Side-chain swaps in a minibinder against a Parcubacteria transcriptional repressor

The target is a transcriptional repressor from the Parcubacteria group: MPTNDLTETVRRAGFRATTPRLRILSLLKKTRYPLSIADIMKSLGRSLDQVTVYRVLDAFKKVDIVQQVDFQHGHAHFELKDKKQDHHHIVCTSCDRVEDFTDDSHSRLAERVVNKSRSFSGITSHSFELYGLCNNCLKRT

The starting minibinder is: GFVRVYRDGLRVIIEIVLRAPDGAEMRERFVLRPREPPDTAAIRRRNIRDARRLGRILARELAVPYDAAADNQ

Folding the sequences together gives this model.
């Protein structure tokens, strides 16, 4: 996967493009759904400790490279803040599996409405959650 | 379904909630970007007032009610 765009994104935000930062961002870009810190550590083979992963994510959240997604009663999850494409989440109410998809969104309508405001310049973040049963949980019933 | 507006700390959020007949629930949340830092109570009051107006516009566009009960919370 090319990392040149991610390198430029990190540098434009004022950070050195270190290997930990690029590895975390590359994983988030490749993965189409939000990840917890534990998921990130598992995927990177535990080559980065939890404190490092948290500090990278927190720094990137403050400069809008990454956004935090809080699910009901779950651990914090993180994804790239991709202004070109909205991200959608489906949460299985039985097993808490979280998936991302781009099936439907009202984001363009909301942007159009909000941009006419004198108080607001747009939308900082957007989340879409669908609650139901995943196919695996439906098959067991 | 409905649209509602609320605050979460300094964040102002517009939320769309739809429910399918089979019980599936969809929620969309939009965190609004203020034009001015919300440093004073006057700015924060103006922002939530304007956000509620935008929420009513969005509800009309989506043909769902605006849930004004959250405006008192």
């Amino acid at each position: 996967m090319p990392t040149n765009d991610l390198t430029e994104t990190v540098r434009r935000a004022g950070f050195r493009a270190t290997t930990p930062r690029l590895r975390i961002l590359s994983l988030l870009k490749k993965t189409r759904y939000p990840l917890s810190i534990a998921d990130i550590m598992k995927s990177l083979g535990r080559s980065l400790d939890q404190v490092t992963v948290y500090r990278v994510l927190d720094a990137f959240k403050k400069v809008d490279i990454v956004q935090q997604v809080d699910f009901q009663h779950g651990h914090a999850h993180f994804e790239l803040k991709d202004k070109k494409q909205d991200h959608h989440h489906i949460v299985c109410t039985s097993c808490d599996r979280v998936e991302d998809f781009t099936d439907d969104s009202h984001s363009r309508l909301a942007e159009r409405v909000v941009n006419k405001s004198r108080s607001f310049s747009g939308i900082t973040s957007h989340s879409f959650e669908l609650y139901g049963l995943c196919n695996n949980c439906l098959k067991r019933t | 379904g409905f649209v509602r507006v609320y605050r979460d700390g300094l964040r102002v959020i517009i939320e769309i909630v739809l429910r399918a007949p089979d019980g599936a629930e969809m929620r969309e949340r939009f965190v609004l970007r203020p034009r001015e830092p919300p440093d004073t109570a006057a700015i924060r009051r103006r922002n939530i007032r304007d956000a509620r107006r935008l929420g009513r516009i969005l509800a009309r566009e989506l043909a769902v009610p605006y849930d004004a009960a959250a405006d008192n919370q």

All structures and binding effects here are computed predictions, and experiments might show otherwise.

The first round makes F30E and R35K in the binder. F30, on strand 3, lies against target H106, S107, A110, I123 and H126, while R35, in the following loop, hydrogen-bonds to the target backbone from S117 to F120. The pair is predicted to be neutral. E30 keeps much of the packing and finds the backbone of target L109 and A110, and K35 still holds the target loop, which may offset the lost contacts.

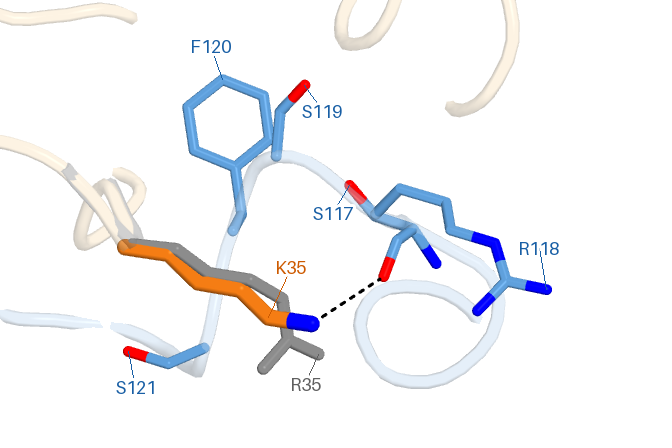
R35K beside target residues S117 to S121, with the old side chain gray, the new one orange and the target's residues blue. Throughout, dashed lines are the polar contacts of just the one model drawn; the text goes by what most predictions agree on, which may be fewer bonds.

Next come E28N and I43V. Binder E28, on strand 3, hydrogen-bonds to target H106 and H126 and touches S105 and F128; I43, on the binder's helix, has no steady partner. Predicted binding is essentially unchanged. N28 keeps only target H126 and F128, so the bonds to H106 seem dispensable.

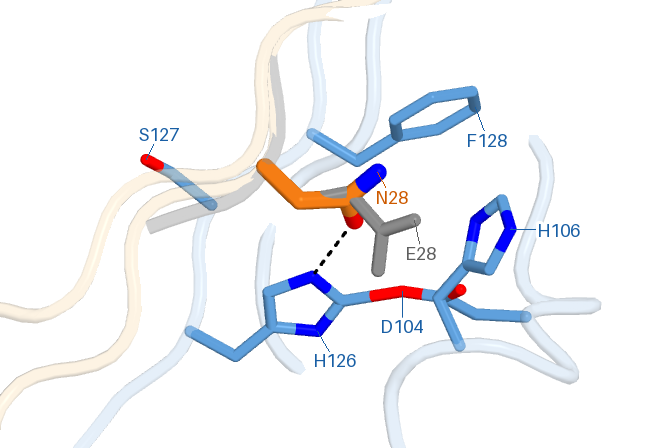
E28N with target H106, H126 and F128.

V12W and V31A alter two binder valines, one on strand 2 touching target F120, the other on strand 3 pairing with target T124 and S125. The variant scores level with the start. Tryptophan still meets F120, and alanine preserves the backbone pairing, which probably matters more than the side chain there.

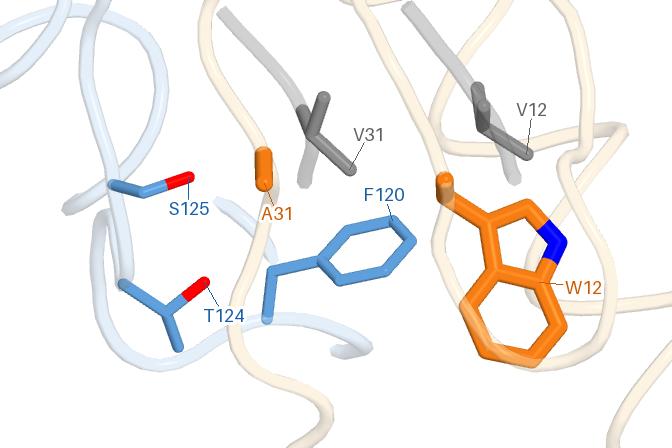
V31A and V12W with target F120, T124 and S125.

R27Y changes a binder residue whose backbone pairs with target E129, and I57S shortens a helix residue resting on target V113. No clear change in affinity is expected. Y27 reaches target Q72 and Y131 while S57 nearly lets go of V113; these effects may be small or may cancel.

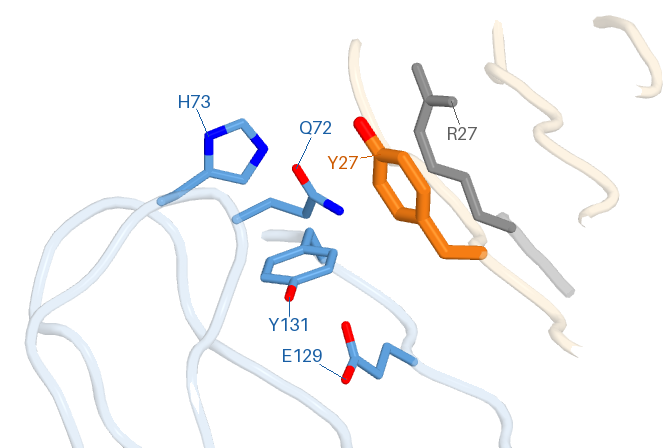
R27Y with target Q72, E129 and Y131.

The following round tries M26K and R46N. Binder M26 sits against target F128 from strand 3, and R46 hydrogen-bonds to target S119 from the helix. The predicted effect is neutral. K26 contacts target F128 and L130, presumably through its aliphatic stem, and N46 only grazes S119.

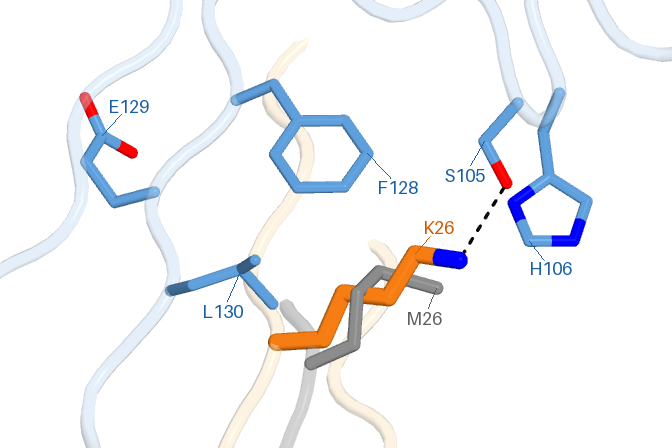
M26K with target H106, F128 and L130.

V31T and R35Y revisit the binder valine beside target T124 and the arginine gripping the target loop. Together they score about the same as the start. T31 adds a hydrogen bond to target S125. Y35 loses arginine's side-chain bonds but retains the loop packing and the backbone bond to target S119, perhaps enough to compensate.

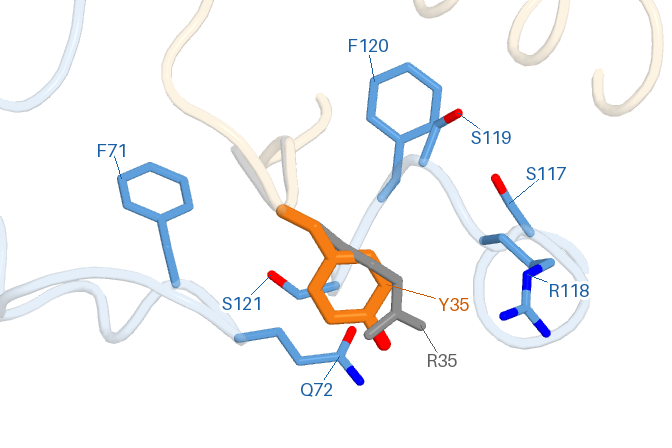
R35Y with target Q72 and S117 to S121.

E25L and M26F change neighbours on binder strand 3, where E25 pairs with the backbone of target Y131 and M26 touches target F128. The prediction shows neither gain nor loss. L25 now leans on Y131 and F26 adds target L130, so extra hydrophobic contact does not automatically pay.

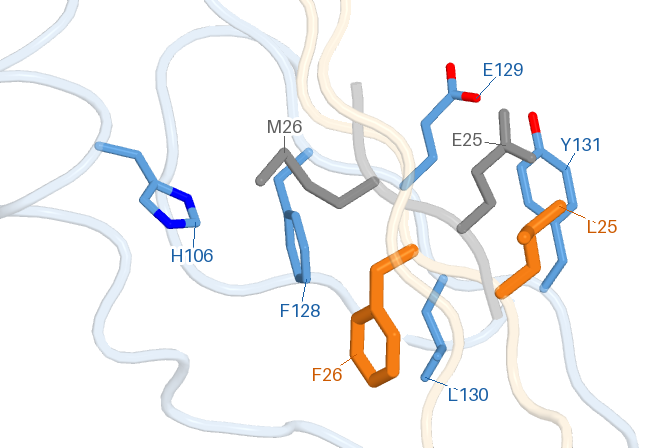
M26F and E25L with target F128, L130 and Y131.

On the binder's helix, N47D and E61A replace residues touching target F120 and L109, respectively. These swaps are predicted to be neutral. Both contacts survive, suggesting that neither depends much on charge.

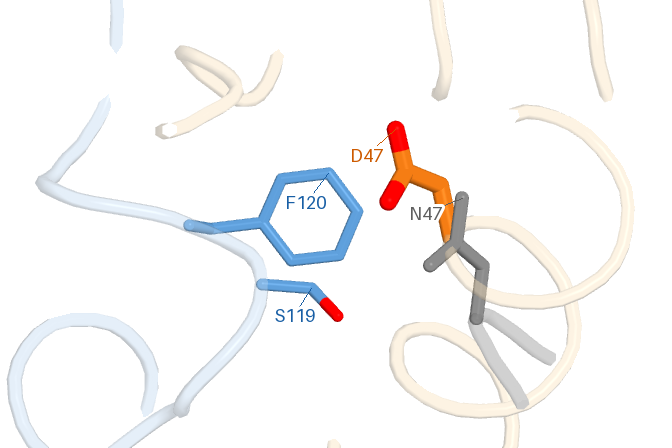
N47D with target S119 and F120.

R27N and V31Q return to the binder positions paired with target E129 and with T124 and S125. Expected affinity stays where it was. The backbone bonds persist and Q31 adds a bond to S125, consistent with a pairing that tolerates varied side chains.

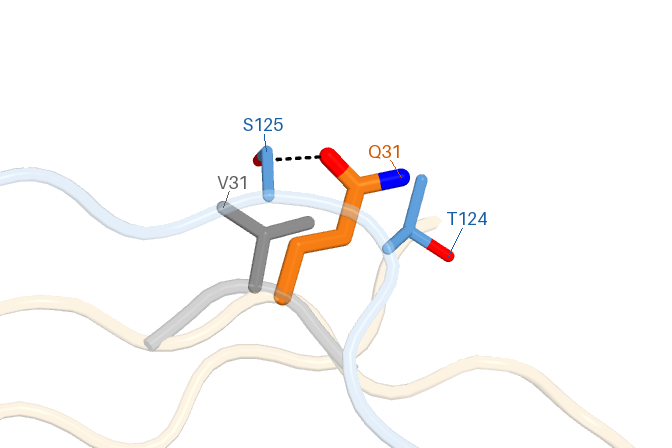
V31Q with target T124 and S125.

V31T, beside target T124, is now combined with N47R, at the helix position touching target F120. This scores on a par with the start, which remains the working design. T31 again bonds to target S125 and R47 stays against F120, so position 47 appears to accept either charge.

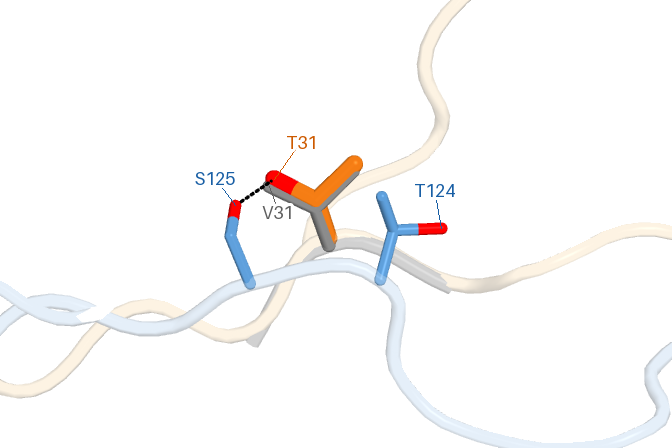
V31T with target T124 and S125.

The next swaps are M26L and P65E. Binder M26 lies against target F128, while P65, in the helix, has no steady target contact. The result is a large predicted gain, and this becomes the working design. L26 still touches F128, E65 just brushes target H106 and L109, and binder L58 picks up target A110. These modest shifts do not explain the size of the gain. Leucine may fit with less loss of flexibility, or removing proline may settle the helix, but the round cannot separate them.

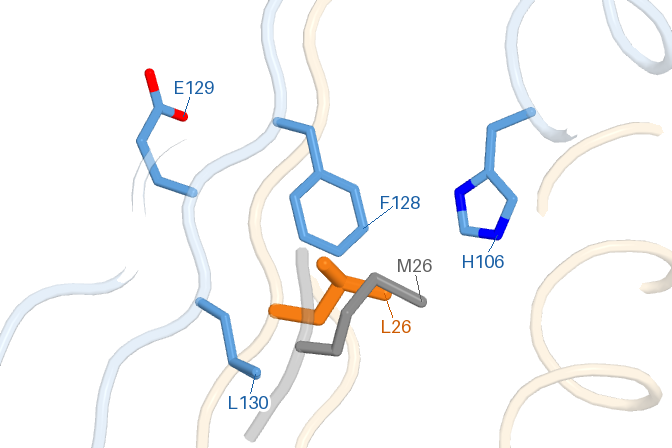
M26L with target H106, F128 and L130.

From there, L26M restores the methionine facing target F128, and E61L replaces the glutamate against target L109. The variant scores far below the working design. M26 touches target F128 and L130 and L61 keeps L109, but binder L58 loses target A110. Since position 61 tolerated alanine earlier, losing L26 is the likelier cause, though E61L could contribute.

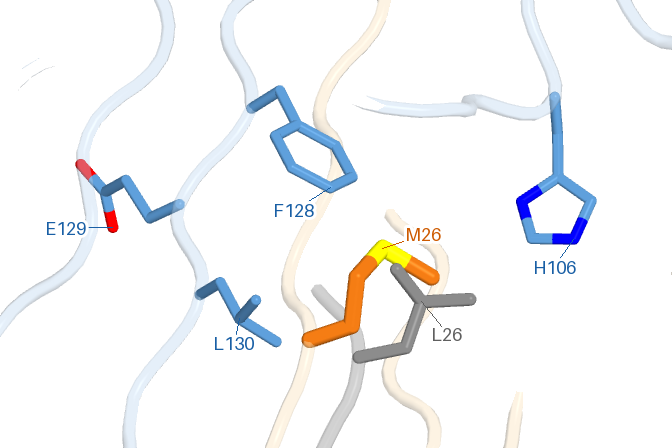
L26M with target H106, F128 and L130.

With L26 and E65 retained, L54I and E61K alter the binder's helix. L54 contacts target V113, V114, S117 and F120, and E61 touches target L109. The pair is predicted to leave binding much as it is. I54 keeps only V114 and F120, but K61 extends to V113 and binder E65 bonds to target H106, possibly making up the difference.

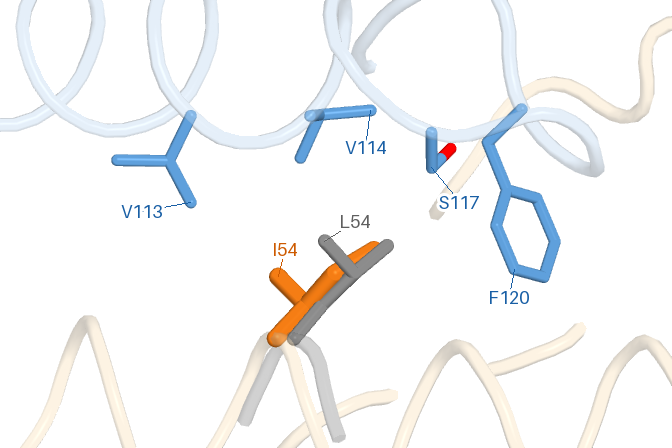
L54I with target V113, V114, S117 and F120.

A24F and E28F put two aromatic rings on binder strand 3. A24 scarcely reaches target Y131, and E28 hydrogen-bonds to target H106 and H126 beside F128. The swaps are expected to enhance affinity, and both enter the working design. F24 covers target L130, Y131 and G132, F28 lies against H106 and F128, and binder Y66 gains hydrogen bonds to target D103 and the H106 backbone. Burying more nonpolar surface plausibly outweighs the lost glutamate bonds, although neither ring is tested alone.

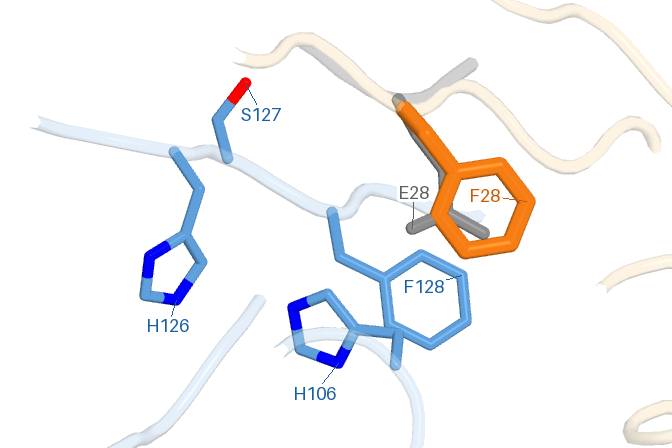
E28F with target H106, H126 and F128.

R29Y and F30L follow. Binder R29 pairs with the backbone of target S127, and F30 nestles among target H106, A110, I123 and H126. Binding is predicted to diminish sharply, so neither is kept. The variant cannot be placed reliably on the target, leaving no contacts to interpret. Leucine may fill the site poorly, but glutamate was tolerated there in the starting design, so ring loss alone is an incomplete explanation and Y29 may be responsible.

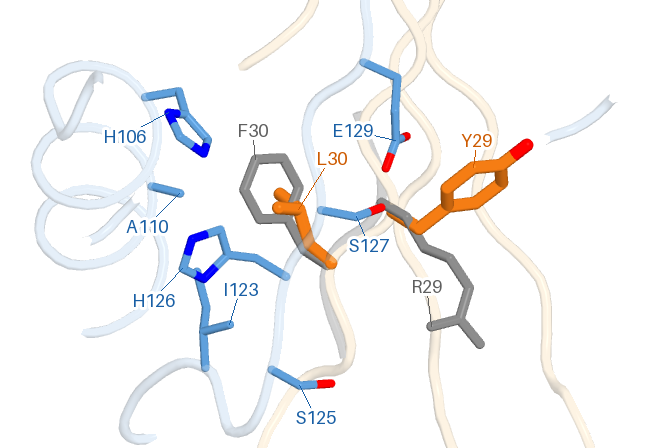
F30L and R29Y overlaid on the working design's pose, with target H106, A110, I123, H126 and S127.

V12W, facing target F120, is then paired with F24L, which replaces the ring spanning target L130, Y131 and G132. The variant scores about level with the working design, which stays in place. W12 keeps F120 and L24 touches only L130, hinting that the ring's wider reach is not essential.

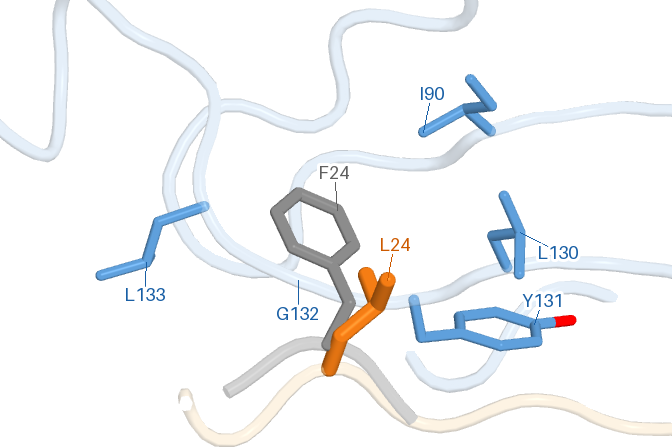
F24L with target L130, Y131 and G132.

The best design overall carries A24F, M26L, E28F and P65E, and scores far above the start with a confidently predicted interface: GFVRVYRDGLRVIIEIVLRAPDGFELRFRFVLRPREPPDTAAIRRRNIRDARRLGRILARELAVEYDAAADNQ

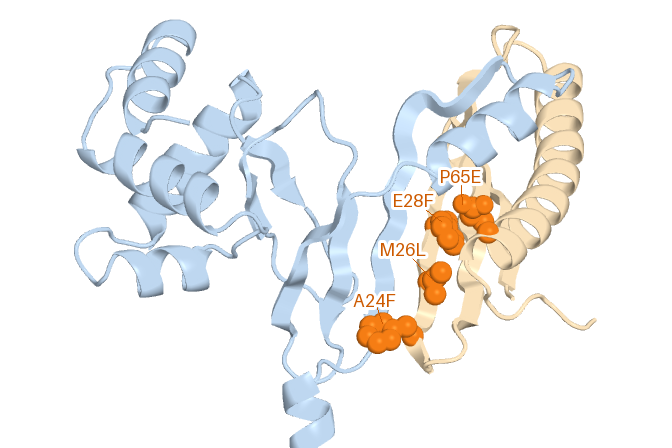
The final complex, with the target pale blue, the binder pale orange and side chains that differ from the start as orange spheres.

The predictions favor a binder whose strand 3 pairs with the target strand from S121 to Y131, through the backbones of binder positions 25, 27, 29, 31 and 33. Side chains at 25, 27 and 31 can vary, and extra contacts there bring no evident benefit. The alternating positions are best kept hydrophobic: phenylalanine or leucine at 24 against target L130, leucine at 26 and phenylalanine at 28 around target F128, phenylalanine at 30 by target A110 and I123, and leucine at 32 by target V114 and F120.

Beyond the strand, the modelled interface uses a long or bulky residue at binder position 35 against the target loop around S119. Binder L54, L58 and L62 supply nonpolar cover for the target helix, with binder Y66 bonding nearby and glutamate in place of proline at 65. The combinations to avoid are L26M with E61L and R29Y with F30L, both large predicted losses. Because every swap came with a partner, preferences at single positions remain inferences.